Side-chain replacements in a minibinder against a bacterial nucleotidyltransferase domain

The target is a bacterial protein containing a nucleotidyltransferase domain. Its site is a largely hydrophobic surface formed by helices and adjoining loops, with charged residues among the nonpolar ones. The binder is a helical protein of 72 residues. All structures and outcomes described here are computed, and none comes from experiment.

Target sequence: MLDKWARLDRVLQVLRLDLNVRAIAIVGSHARGEARPDSDVDLVILCIEPQALLQAREWIFVAGETSHISREEYGQLVSLRAHYESGFEVEFGIASVSWAGLPVDPGSASVARNGMKVIYDPDDILHSMLESIERK

Starting binder sequence: SNLEFSKLVKLIFKLLEEYGGEADEETEEEVYEKVDELAQEVFEEGDEEAAAILSEEYKRKVVDVIMSMLSQ

This is the structural model for those sequences.
């Protein structure tokens, strides 16, 4: 378990198996290519029913054991910040698909404009949001 | 709704513990059987999401992810 990216990829692959999960993106410094080696990884995960994912937290441990999981609310998005024993941190930003709904909420647009790398978007939810933001 | 995903994650942990480091073609057949068994269990519980979990396309995706993790 040396590589944090391999462990992160595990949890992303498992999340894509949840039919409730409709989109996943990397945001923040990693999406901008400005991350330091010790930077947190910030994710946006869009769900049909975000409470289902927030309540059943076993999927977090796919990337390893945690020392702590903290919860913060940012408008329409609930963040679960996982502090893995290996020393890396992942912020799982979980929201309803409406977070990316049109017309785009100013908070969502701000996050997207600050850097977004789309990982999984079978319904073109994030793609449609990004197109809408570009036309403004 | 999320009952299926929680069961799937638990199955993944069980299989990683049982087969870690020794994945071969016989392992893949055994993994498929366990995934299929879970899909049938969820379907029998009458969950409408069960129709999607019974598709061969979906079950293959699950098996592929598990096998990828076993090979690490």

At the start, the binder's first helix lays Phe5, Leu8, Val9, Ile12 and Phe13 across a target surface that includes Val14, Leu17, Trp59 and Phe61. Its fourth helix and tail run past the target's Leu19, Leu17, Gln13 and Arg10. Each design is built on the best design so far and compared with it. Replacements always refer to the binder.

1. N2M/F5H/A52G is predicted to be strongly deleterious. Binder Phe5 lies against the target's Val14, Leu15, Asp18, Leu53 and Trp59, whereas histidine only grazes Asp18. Met2 trades a hydrogen bond to the backbone of target Ala52 for contact with target Asn20, and Gly52 gives up a faint contact with target Leu19. The likeliest cause is that the smaller, more polar ring leaves a hydrophobic pocket unfilled.

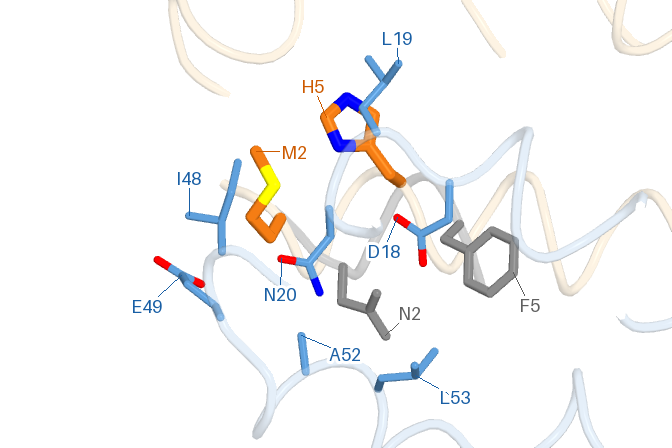
F5H and N2M near target Asp18, Asn20, Ala52 and Leu53, with old side chains in gray, new ones in orange and target residues in blue. The close-ups each come from a single predicted structure, whose polar contacts are dashed; the description keeps to bonds found in a majority of the models.

2. For F5A/E49Y/Y58P, the predicted effect is strongly negative. Ala5 reaches only Asp18 of the target pocket. Pro58, a poor residue for a helix, loses the hydrogen bond from binder Tyr58 to the backbone of target Leu17, along with contact with target Leu19. The new Tyr49 takes over both interactions, but this apparently cannot offset the emptied pocket and the weaker contact elsewhere.

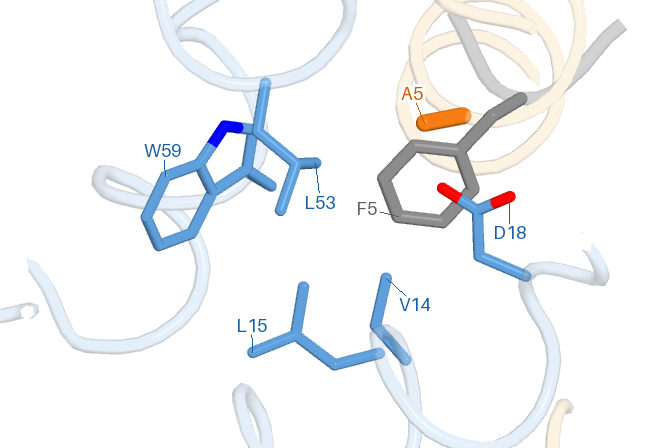
F5A with target Val14, Leu15, Asp18, Leu53 and Trp59.

3. L3G/F13L/M69L is expected to enhance affinity and becomes the best design so far. Leu13 covers the target's Phe61 and Val62 as phenylalanine did. In the fourth helix, Leu69 keeps the backbone hydrogen bond and packing with target Arg10 but no longer reaches target Val14. Position 3 has no lasting contact in either form, and the contacts do not explain the gain.

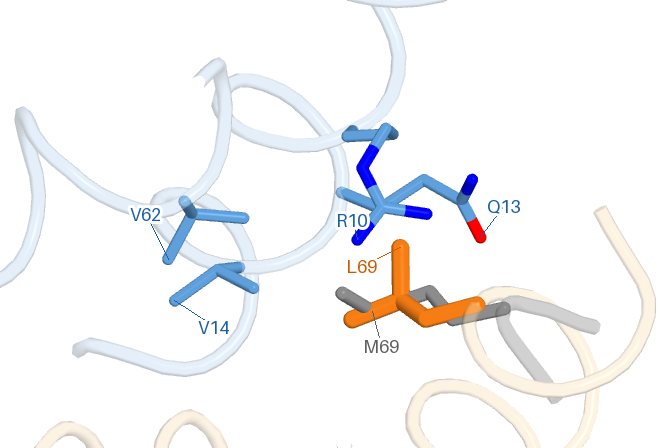
M69L with target Arg10, Gln13, Val14 and Val62.

4. L13V/Y58F/K61G is predicted to be very harmful. The shorter Val13 loses target Phe61 and only brushes target Val62. Phe58 lacks the tyrosine hydroxyl, and the hydrogen bond to the backbone of target Leu17 disappears. Position 61 has little contact either way, although glycine may loosen the fourth helix. Any of these could contribute.

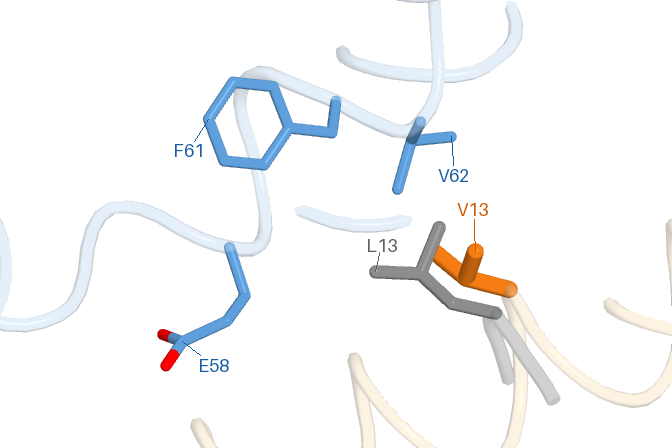
L13V with target Glu58, Phe61 and Val62.

5. N2D/F5N/L13M is expected to reduce affinity sharply. Asn5 forms a hydrogen bond to target Asp18 but abandons the nonpolar walls of the pocket, probably a poor exchange. Asp2 makes only marginal contact, and binder Ser6 loses its hydrogen bond to target Glu58. Met13 preserves the contacts of leucine and so is a less likely cause.

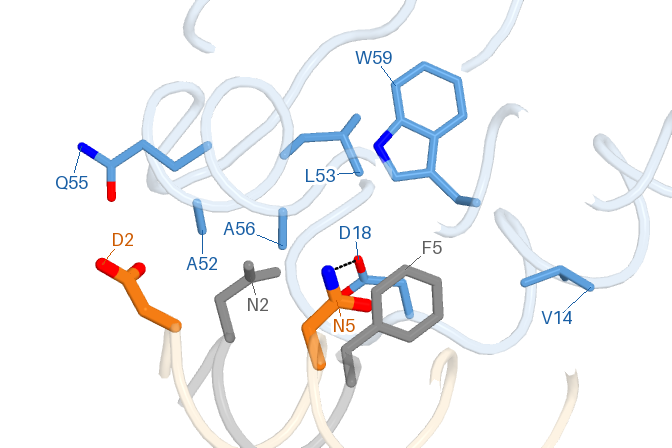
F5N and N2D with target Val14, Asp18, Ala52, Leu53 and Trp59.

6. With F5L/L8F/L69I, the predicted effect is again strongly negative. The binder shifts on the target: Leu5 merely skims the target's Ala52 and Leu53, Phe8 meets target Leu19 instead of Leu17, and Ile69 loses the backbone hydrogen bond to target Arg10. Binder Ser6 and Lys10 also lose their polar links to target Glu58. Hydrophobicity alone may be insufficient at position 5, though the bulkier residue at position 8 could also drive the shift.

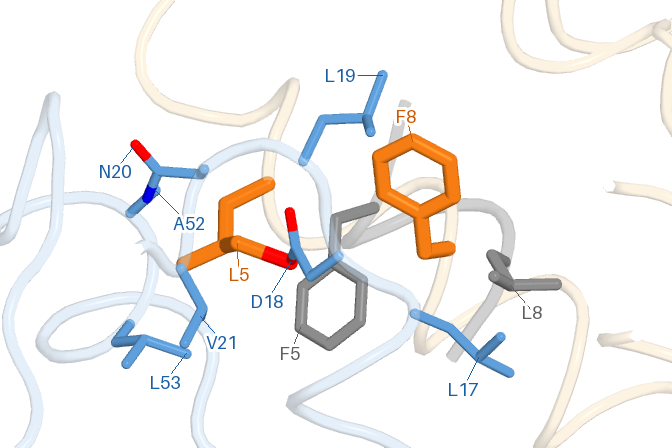
F5L and L8F near target Leu17, Leu19, Ala52 and Leu53, with the old binder laid onto the new pose.

7. L13F/D24N/A52E is predicted to be neutral and is not retained. Phe13 covers the same target residues as leucine, Phe61 and Val62, suggesting that either side chain is large enough. Glu52 rests more fully against target Leu19 than alanine did, without evident benefit, and Asn24 lies outside the interface.

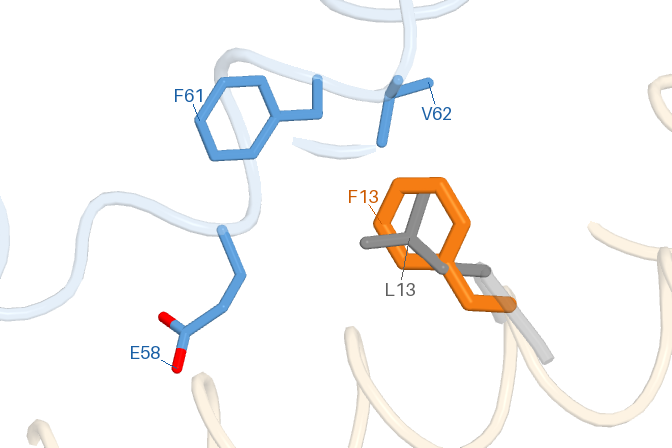
L13F with target Glu58, Phe61 and Val62.

8. E4F/S6P/K7R is predicted to be beneficial, and these replacements are carried forward. Near the start of the first helix, where proline is more easily accommodated, Pro6 exchanges the serine's hydrogen bond to target Glu58 for contact with target Ala56. Phe4 and Arg7 make no sustained contact. Binder Lys10 loses its salt bridge to target Glu58, while binder Phe5, Leu13 and Glu49 gain contact with target Leu17, Glu58 and Leu19, respectively. Closer overall packing may account for the gain.

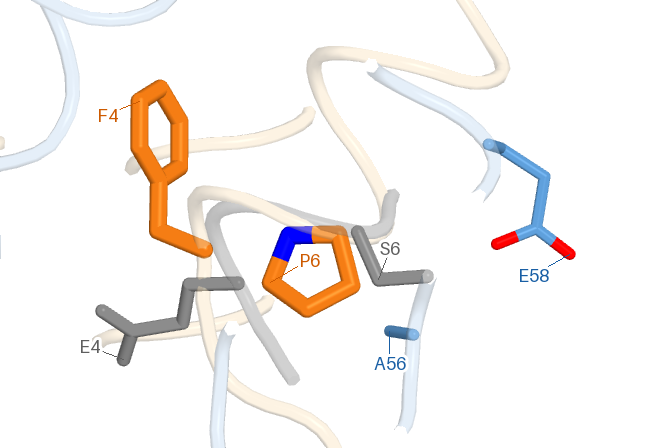
S6P and E4F with target Ala56 and Glu58.

9. The predicted effect of L16E/E22Q/F43A is positive, making this the best design so far. Binder Leu16 hardly reached target Arg10, whereas Glu16 forms a salt bridge with it. Positions 22 and 43 do not engage the target, and binder Leu13 loses its contact with target Glu58. The new charge pair is the most plausible explanation, although it is not tested alone.

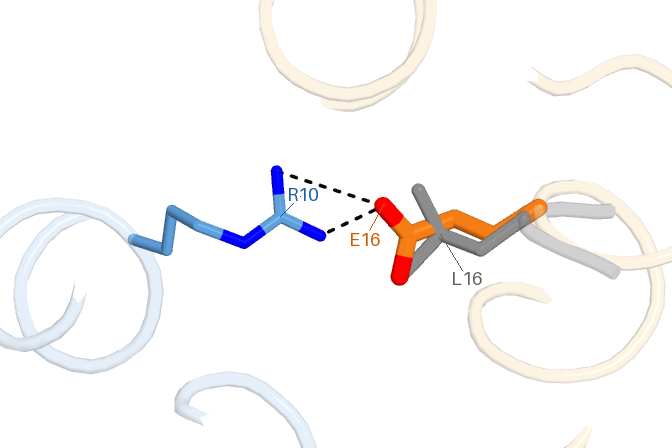
L16E with target Arg10.

10. K10Y/V65G/Q72L is predicted to be harmful. Binder Val65 sits against the target's Gln13 and Leu17, and glycine leaves only a trace of that contact. Leu72 still lies against target Arg10 but cannot supply the glutamine's hydrogen bond, and Tyr10 finds no partner. Binder Lys61 gains hydrogen bonds, yet binder Phe5 and Leu8 lose target Leu17, and binder Leu13 loses target Phe61. The reduced nonpolar coverage probably matters more.

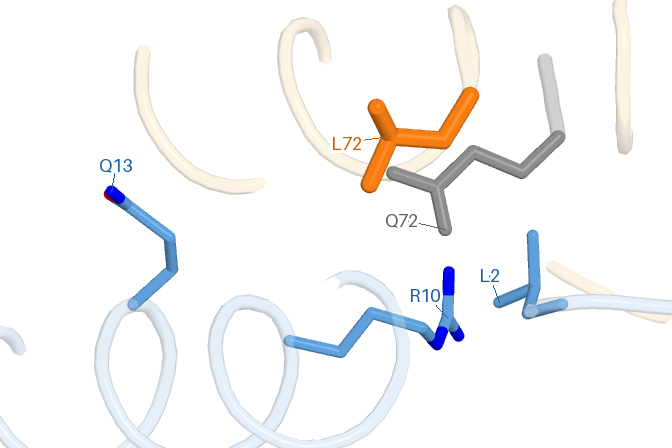
Q72L with target Leu2, Arg10 and Gln13.

11. P6S/E49D/S71A is predicted to be harmless but brings no gain, so it is set aside. Ser6 only lightly meets the target's Ala56 and Glu58, which suggests that proline is not essential to the improvement in design 8. Asp49 keeps contact with target Leu19 without the glutamate's close approach to the like-charged target Asp18. Position 71 stays clear of the target.

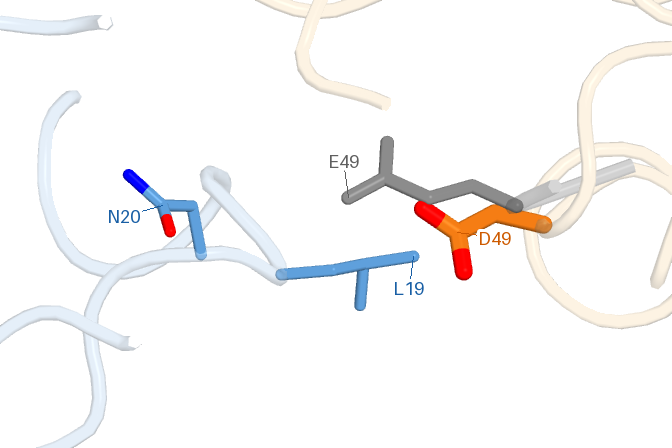
E49D with target Leu19 and Asn20.

12. E16S/A52L/I53N is expected to reduce affinity. Short, uncharged Ser16 loses the salt bridge to target Arg10, and binder Gln72 loses its packing against that arginine. In the third helix, Leu52 adds contact with target Leu19, while Asn53 remains peripheral. The result is consistent with a useful role for the acid at position 16, though the third-helix changes may also affect the fold.

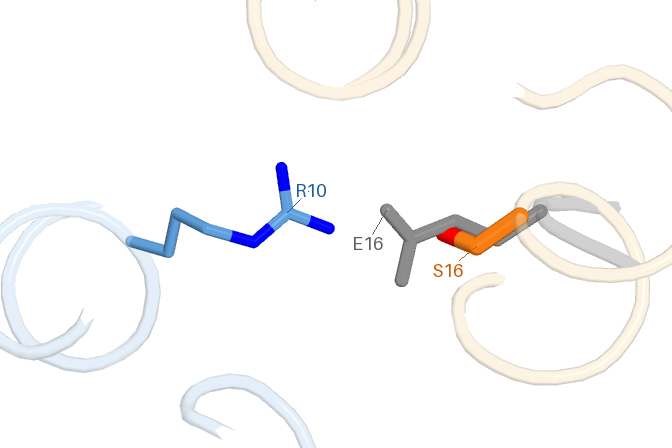
E16S with target Arg10.

13. For L8A/I53K/Y58H, the predicted effect is negative. His58 retains the tyrosine's hydrogen bond to the backbone of target Leu17 and its contact with target Leu19, which Lys53 now also meets. Ala8, however, is too short to reach target Leu17, and binder Phe5 loses target Leu53. Thinner hydrophobic packing along the first helix is the more apparent cost.

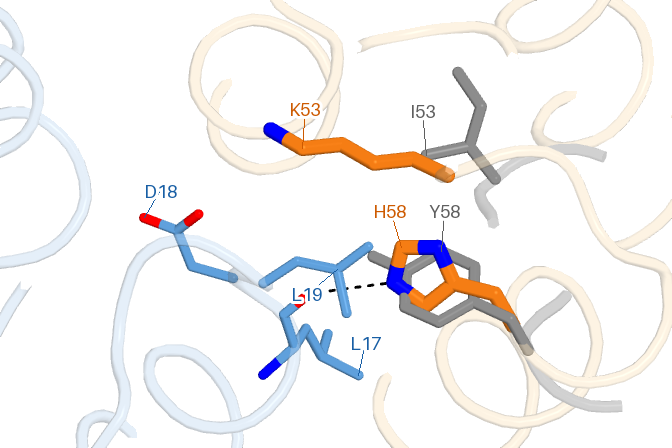
Y58H and I53K with target Leu17, Asp18 and Leu19.

14. V62M/L69D/Q72Y is predicted to be highly deleterious. Asp69 forms a salt bridge with target Arg10, but at the expense of leucine's packing and backbone hydrogen bond. Tyr72 leaves the arginine for target Leu2, giving up another hydrogen bond. Met62 stays against target Leu17, though binder Phe5 loses that contact. An added charge pair seems unable to replace the close fit around the arginine.

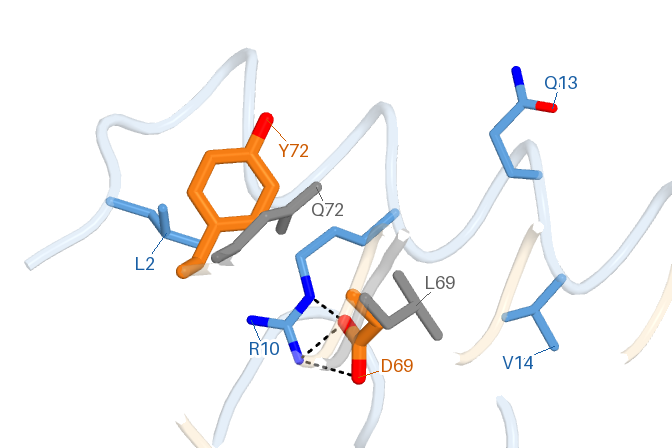
Q72Y and L69D with target Leu2, Arg10, Gln13 and Val14.

15. L13F/R60Q/S68N is expected to leave affinity about unchanged and is not adopted. Phe13 again covers the target's Phe61 and Val62, now reaching target Glu58 too. Asn68 gains a hydrogen bond to target Gln13, and Gln60 makes no steady contact. These gains may be offset because binder Phe5 and Lys61 lose target Leu17, and binder Leu69 loses its backbone hydrogen bond to target Arg10.

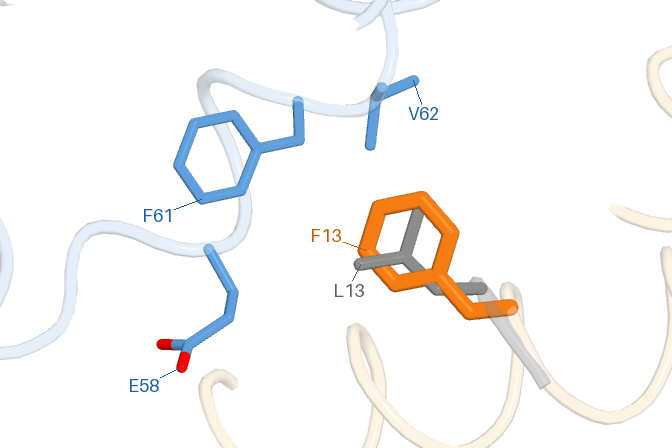
L13F with target Glu58, Phe61 and Val62.

16. E16D/Y58L/L69Q is predicted to be deleterious. Asp16 preserves the salt bridge to target Arg10, and Gln69 adds hydrogen bonds to the same residue. Leu58, by contrast, loses both the hydrogen bond to the backbone of target Leu17 and the contact with target Leu19. That is the clearest loss, although a polar residue at position 69 may carry its own cost.

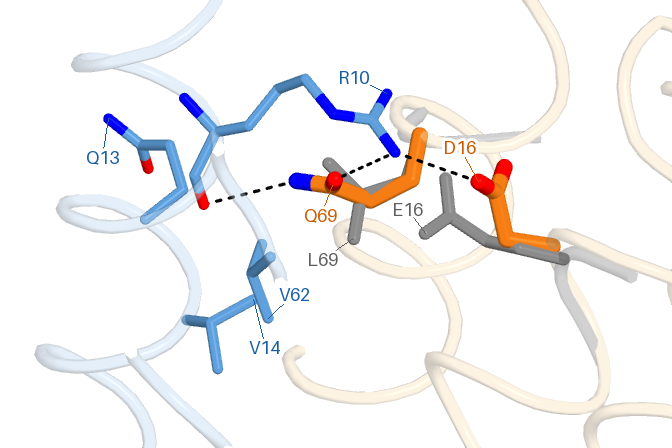
L69Q and E16D with target Arg10, Gln13, Val14 and Val62.

The best design overall is design 9, which combines L3G/F13L/M69L, E4F/S6P/K7R and L16E/E22Q/F43A. Its interface is modelled with confidence, and it is predicted to be a large improvement on the starting binder.

Final binder sequence: SNGFFPRLVKLILKLEEEYGGQADEETEEEVYEKVDELAQEVAEEGDEEAAAILSEEYKRKVVDVIMSLLSQ

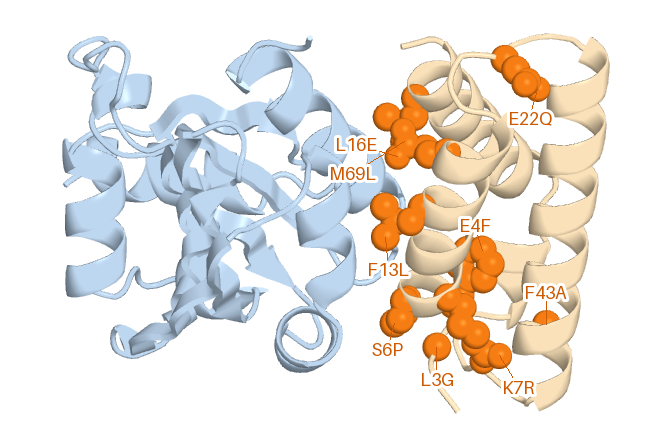
The whole final complex, with the target in pale blue, the binder in pale orange and side chains that differ from the start as orange spheres.

For this target, the predictions favor phenylalanine at binder position 5, filling the pocket lined by the target's Val14, Leu15, Leu53 and Trp59. Every design that replaces it is predicted to be far worse, though always alongside other replacements. The predictions also favor binder Leu8, Val62 and Val65 around target Leu17, with binder Val9 and Ile12 continuing the nonpolar face. Binder position 13 suits leucine or phenylalanine over the target's Phe61 and Val62, and position 58 suits tyrosine, which both hydrogen-bonds to the backbone of target Leu17 and covers target Leu19. Around target Arg10, the preferred binder residues are glutamate at 16, leucine at 69 and glutamine at 72. The predictions argue against shrinking these nonpolar side chains, putting glycine or proline into the fourth helix, and trading close packing for an extra hydrogen bond or salt bridge.